Client: An isoleucine on the target, a response regulator transcription factor from Pseudomonadota, sits ringed by side chains from my 94-residue minibinder.

The target is: MLKVVIIDGNSITRNLLSTLLVAGGHDVIGDSNTSDAGLARAIKLQPQIVCIDIGETSDQGFGMLDLLRESLPKALIFLVSGNMDPAIVQGASQRGIHGFIVKPFNPVTVQTIIRNAILKIARQQQARATAATEAATPNVKPIEDAR

The starting binder is: PNFDGLNREEQIEVGERLLRFFKALRDGELPDLGIEPEELQRKRAKAAEVVDEFEKESPEERRRTAESYFVVYDYYIKDRQPKLYEYFRRELLN

Predicted structure:
């Protein structure tokens, strides 16, 4: 359904999460470690979803999120973590990530998190389209009869 | 199976069995499991990466990894690739 890239320094995590996402109907088009070359390769694939583990709280980890937000502005970004450290949660939330995936992975929970984020964005897009239509067509109130 | 109750000897054994499974996959030493050749080649390459990482893990980390693979294989591989699933279960539980 959607094209996914996984970015994580741990190849076991990449393999497990890839297996989960493929069965959920997503196309895992690549994975990489967190090196500069790995991030560049992931960005080149132009995924619709990025699942990334930035590791411990650091300027380098948050810089990865900033690069992804700048380079893939339409992509959904999910932070993967084995420990929901409050500093990581706050820093990632301030950078506008779309959700959190906690290790160890539960298949149902991972799919629910991704589905809810997709639905939320679709609802926001619908609301903006409705508002733009109302602004572009100055108000001639719809007739409220049942016809 | 209940992974939470394993003592240290049991953790070591399940870790060794999981490592053996991925090494066999990496090396192409599995019986014919009905996997398409191109998919098998991709699985072998990924198994090599998994082996390298898994060899660095402690027995407790390996126990958690084994539990994660059982959860994922039960949920997805059981129905999609049942011969691979049965081989996986046999190697880890027997």
């Amino acid at each position: 359904m959607l094209k996914v890239v996984i970015i994580d320094g741990n190849s076991i995590t990449r393999n497990l999460l890839s297996t989960l996402l493929v069965a959920g109907g997503h196309d895992v088009i690549g994975d990489s470690n967190t090196s500069d070359a790995g991030l560049a390769r992931a960005i080149k694939l132009q995924p619709q979803i990025v699942c990334i583990d930035i590791g411990e709280t650091s300027d380098q980890g948050f810089g990865m999120l900033d690069l992804l937000r700048e380079s893939l502005p339409k992509a959904l970004i999910f932070l993967v973590s084995g420990n929901m450290d409050p500093a990581i949660v706050q820093g990632a939330s301030q950078r506008g990530i779309h959700g959190f995936i906690v290790k160890p992975f539960n298949p149902v929970t991972v799919q629910t998190i991704i589905r809810n984020a997709i639905l939320k964005i679709a609802r926001q897009q619908q609301a903006r389209a409705t508002a733009a239509t109302e602004a572009a067509t100055p108000n001639v109130k719809p007739i409220e009869d049942a016809r | 199976p209940n992974f939470d109750g394993l003592n240290r000897e049991e953790q070591i054994e399940v870790g060794e069995r999981l490592l053996r499974f991925f090494k066999a996959l990496r090396d192409g030493e599995l019986p014919d499991l009905g996997i398409e050749p191109e998919e098998l080649q991709r699985k072998r390459a990924k198994a090599a990466e998994v082996v390298d990482e898994f060899e660095k893990e402690s027995p407790e980390e390996r126990r958690r990894t084994a539990e994660s693979y059982f959860v994922v294989y039960d949920y997805y591989i059981k129905d999609r690739q049942p011969k691979l699933y049965e081989y996986f279960r046999r190697e880890l539980l027997n």

Consultant: That is the target's I12, where binder helices 2 and 3 meet. Helix 2 also reaches the target's charged R14 and D31, while helix 3 covers its hydrophobic L16, L20 and P107. However plausible, all structures and binding effects here are computed, not measured. Each trial mutates the best binder so far, called the reference.

Client: Would Y69->V disrupt binding?

Consultant: Yes, predicted binding is severely disrupted. Y69, on helix 3, lies against the target's I12, N15 and L16 and hydrogen-bonds to N15. Valine has neither the reach nor the hydroxyl, and the variant cannot be placed reliably.

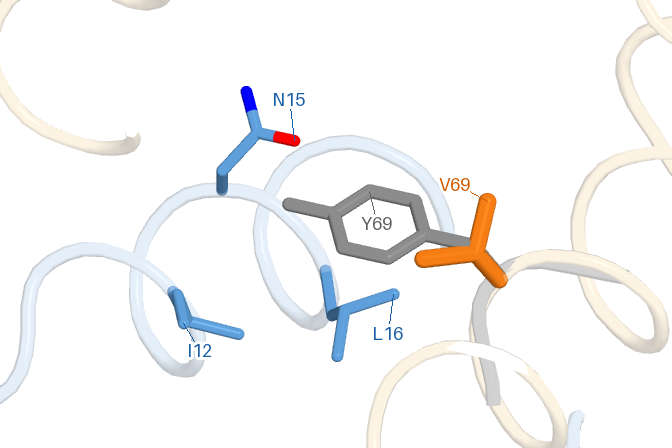
Y69->V overlaid on the reference pose, with the old side chain gray, the new one orange, and target I12, N15 and L16 blue. Each close-up shows one of several predicted models, with close polar atoms joined by dashes; the text goes by what most predictions agree on, which may be fewer bonds.

Client: Does K46->Y give better affinity than the reference has?

Consultant: No, far poorer predicted affinity. K46, on helix 2, forms a salt bridge with the target's D31. With tyrosine no dependable binding mode emerges, suggesting that the charge pair matters.

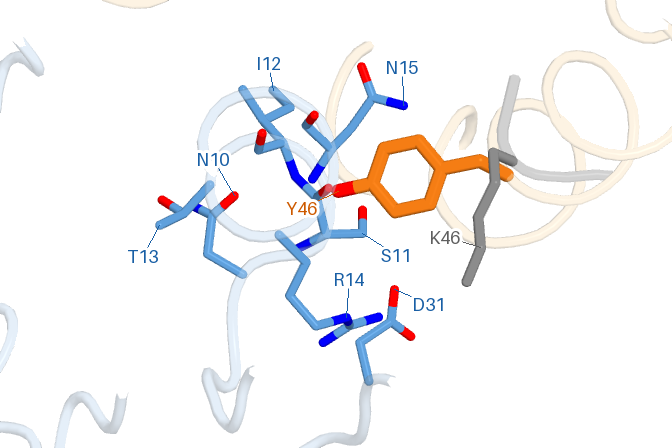
K46->Y overlaid on the reference pose, near target R14, N15 and D31.

Client: Does S68->Q strengthen binding?

Consultant: Yes, modelled binding strengthens greatly, and this becomes the reference. On helix 3, serine touches only the target's L16. The longer glutamine keeps that contact, reaches target P104 and hydrogen-bonds to the backbone of F105, plausibly extending the interface onto that loop.

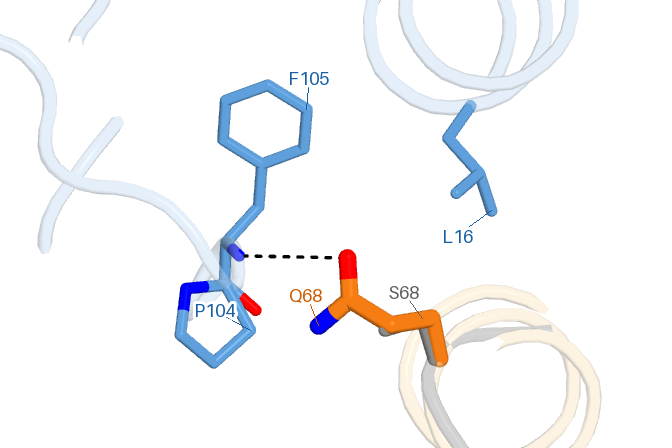
S68->Q with target L16, P104 and F105.

Client: How would binding shift with F54->L?

Consultant: It is predicted to strengthen, so L54 is carried forward alongside Q68. Both side chains rest on the target's I12 from helix 2. Leucine may fit that branched neighbour more comfortably, but the contacts show no difference.

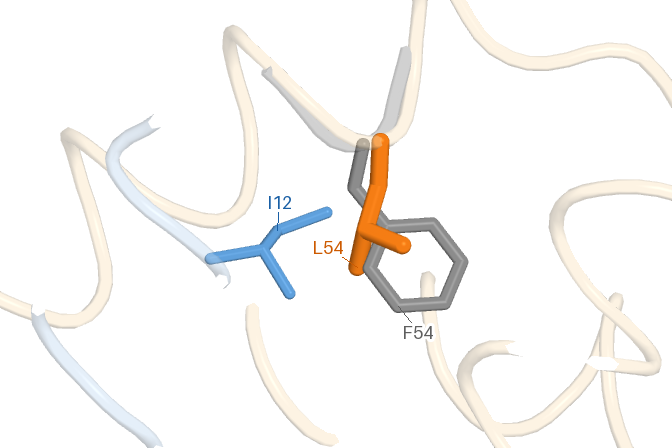
F54->L beside target I12.

Client: Would Q68->M disrupt binding?

Consultant: Yes, badly, in the prediction. Both residues touch the target's L16 and P104, and this reference shows no hydrogen bond to F105 to lose. Methionine removes a polar amide, but the contacts leave the drop unexplained.

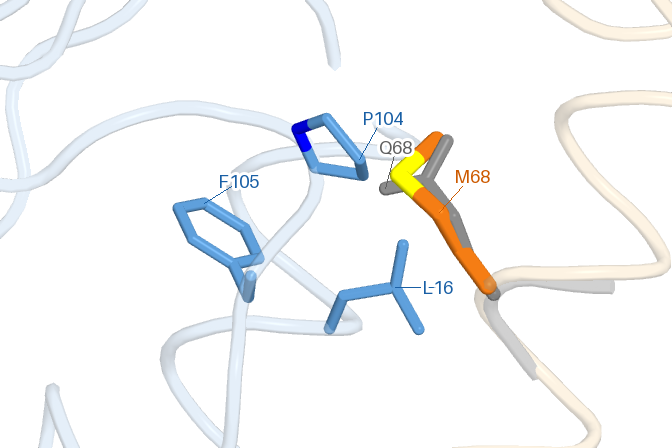
Q68->M with target L16, P104 and F105.

Client: Does Y76->Q improve on the reference's affinity?

Consultant: No, computed affinity is about equal. Y76, on helix 3, meets the target's L20, A23 and P107 and hydrogen-bonds to Q111. Glutamine keeps only L20 and A23, so the ring's extra contacts seem dispensable. The reference stands.

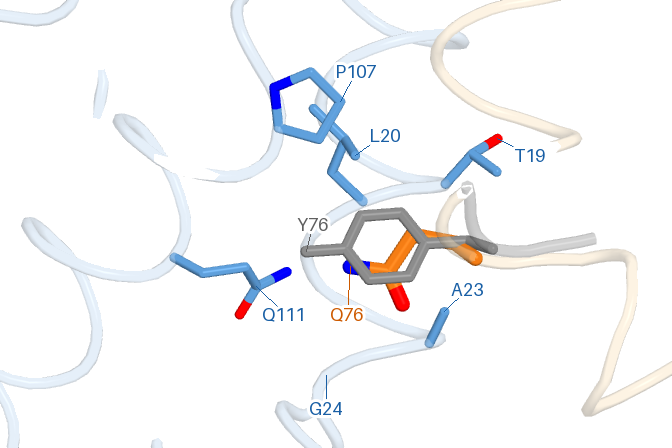
Y76->Q with target L20, A23, P107 and Q111.

Client: Does V50->S strengthen binding?

Consultant: No, predicted binding gets much weaker. V50, on helix 2, sits against the target's I12 and N15; serine trades these for a backbone hydrogen bond to S11. Binder Y69 also loses its packing against target N15, and binder I77 against target T19. A small polar residue apparently supports the surrounding interface poorly.

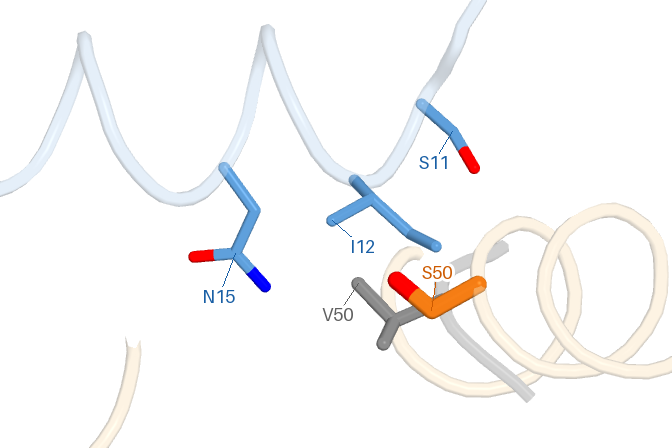
V50->S with target S11, I12 and N15.

Client: How would binding shift if the binder took on Y69->W?

Consultant: It is expected to weaken sharply. Tyrosine's fit against the target's I12, N15 and L16 gives way to an uncertain placement of the binder. Aromatic character alone seems insufficient: tryptophan is bulkier and lacks the hydroxyl.

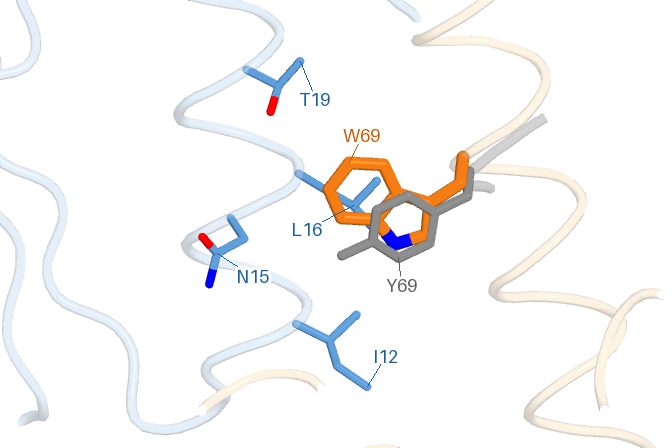
Y69->W with target I12, N15, L16 and T19.

Client: Would Y69->N disrupt binding?

Consultant: Yes, modelled binding suffers heavily. Asparagine only grazes the target's L16, giving up I12 and N15, and binder I77 loses target T19. It can form hydrogen bonds, but is probably too short to replace tyrosine's.

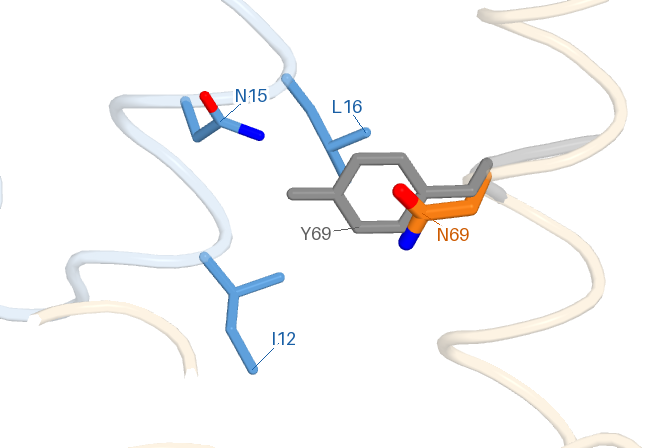
Y69->N with target I12, N15 and L16.

Client: Does T65->V give better affinity?

Consultant: No, poorer predicted affinity. Either residue contacts the target's I12 from helix 3. Their shapes are similar, so threonine's hydroxyl may be useful, though no contact shows how.

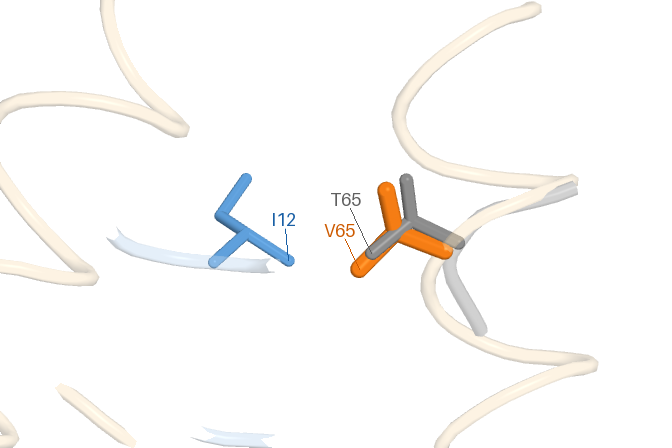
T65->V beside target I12.

Client: Does E57->L strengthen binding?

Consultant: No, computed binding gets weaker. This binder loop position only brushes the target's I12 with either residue. Leucine gains no real packing, and the cause of the loss is unclear.

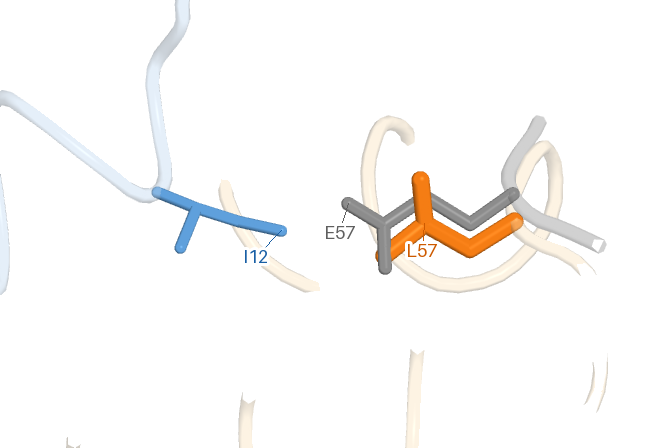
E57->L with target I12.

Client: What would Q68->F do to binding?

Consultant: It would likely weaken greatly, according to the prediction. Glutamine lies against the target's L16 and P104, whereas phenylalanine yields no trustworthy arrangement of the complex. A rigid ring may be too bulky there.

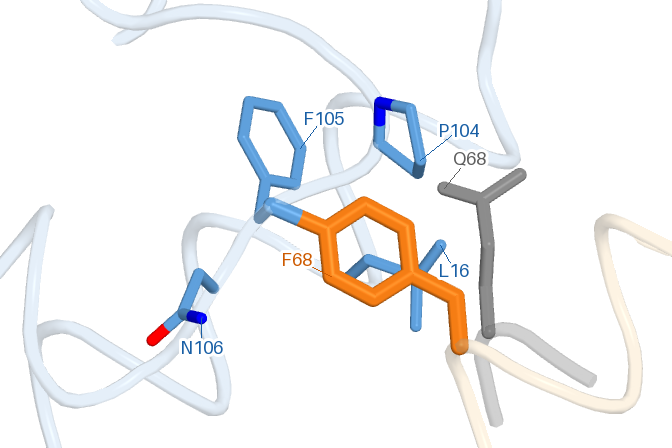
Q68->F with target L16, P104, F105 and N106.

Client: Would Y76->A disrupt binding?

Consultant: No, it enhances predicted binding, and A76 joins the reference. Alanine gives up the target's L20, A23, P107 and Q111 and touches T19, while the binder's Y75 picks up target Q111. Since glutamine here is neutral, a very small side chain may be what lets helix 3 settle better.

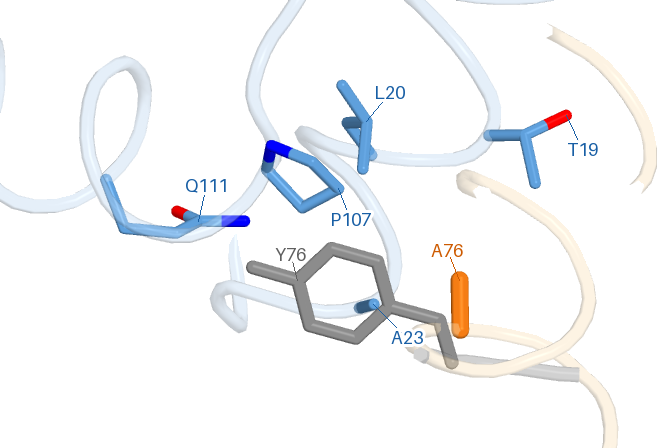
Y76->A with target T19, L20, A23, P107 and Q111.

Client: Does E57->I give better affinity than this reference?

Consultant: No, about equal modelled affinity, so E57 stays. Like glutamate, isoleucine merely skims the target's I12. Again, a hydrophobic residue in this loop finds little to cover.

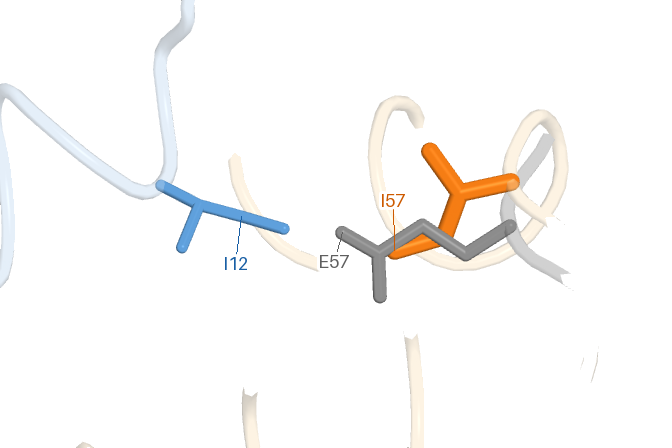
E57->I with target I12.

Client: Does Y69->P strengthen binding?

Consultant: No, predicted binding gets far weaker. Proline retains the target's L16 but loses I12 and the hydrogen bond to N15, and it may also distort helix 3. A new contact between binder Q68 and target F105 does not compensate.

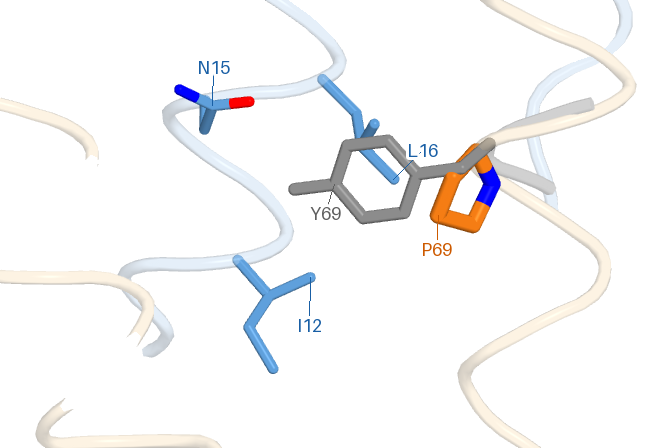
Y69->P with target I12, N15 and L16.

Client: How would binding shift with V50->Y?

Consultant: It is expected to hold level, so V50 stays. Valine in this reference touches only the target's N15; tyrosine adds S11, I12 and a hydrogen bond to N15. Binder E53 gains a hydrogen bond to target N10, and binder E49 no longer sits near the like-charged target D31, but binder T65 loses target I12. There seems to be room for a ring, without net benefit.

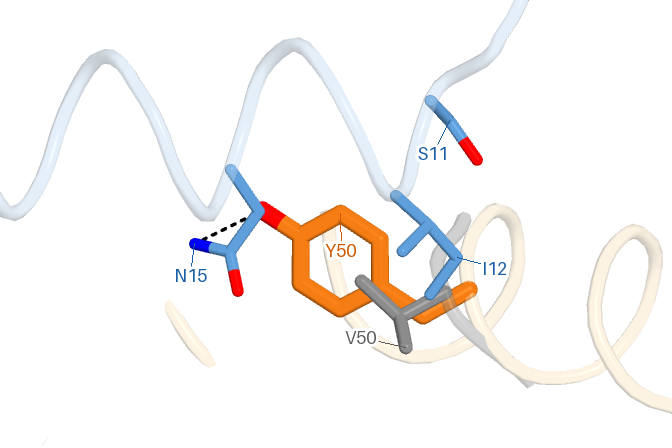
V50->Y with target S11, I12 and N15.

Client: Would Q68->V disrupt binding?

Consultant: No, predicted binding looks undisturbed, though the reference keeps Q68. Valine holds the target's L16 while losing P104 and the hydrogen bond to F105. Those loop contacts therefore seem inessential, at least with binder A76 present, and may not be the whole reason glutamine beats serine.

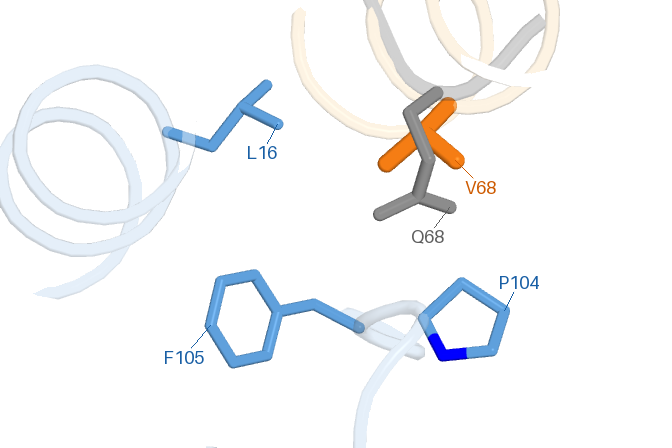
Q68->V with target L16, P104 and F105.

Client: Does I77->E give better affinity?

Consultant: No, computed affinity is about equal, and I77 remains. Both residues meet the target's T19 from helix 3. Binder Y73 gains a contact with that threonine, while binder R80 loses its hydrogen bond to the backbone of target A23. These changes may offset each other.

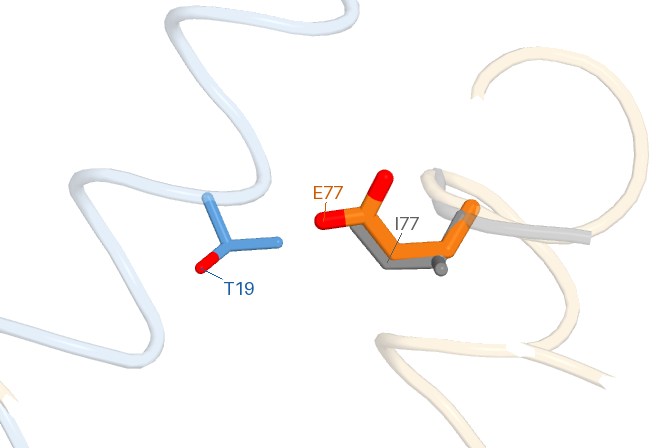
I77->E beside target T19.

Client: Which design is best overall?

Consultant: The one carrying S68->Q + F54->L + Y76->A. It is predicted to bind far better than the start, with a confidently modelled interface.

Its sequence is: PNFDGLNREEQIEVGERLLRFFKALRDGELPDLGIEPEELQRKRAKAAEVVDELEKESPEERRRTAEQYFVVYDYAIKDRQPKLYEYFRRELLN

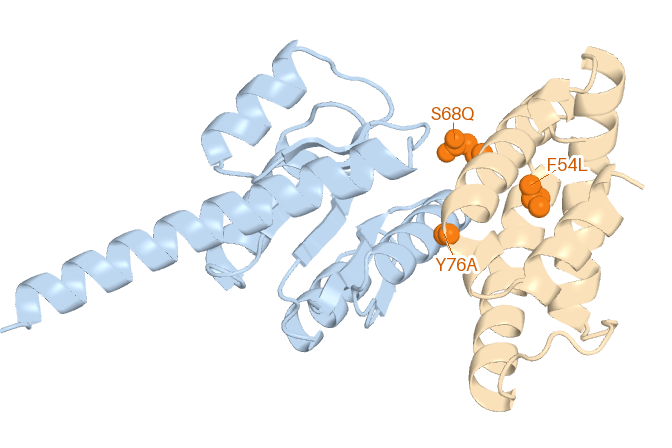
The final complex, with the target pale blue, the binder pale orange, and the side chains of S68->Q + F54->L + Y76->A as orange spheres.

Client: So what does this target want from a binder?

Consultant: The predictions favor tyrosine at binder position 69, spanning the target's I12 and L16 and hydrogen-bonding to N15, and lysine at 46, opposite target D31. Around the target's I12 and N15, they prefer leucine to phenylalanine at binder position 54, threonine to valine at 65, and a side chain able to pack at 50, whether valine or tyrosine.

On helix 3, they favor glutamine or valine at 68 and a small alanine at 76, while 77 accepts isoleucine or glutamate. Binder V71, V72 and Y75 cover the target's hydrophobic patch, and binder E49 pairs with target R14, although no trial tests these.

In the binder, the predictions argue against replacing Y69 or K46, against serine at 50, and against serine, methionine or phenylalanine at 68. Hydrophobic residues at loop position 57 bring no gain, and extra contacts alone do not promise stronger predicted binding.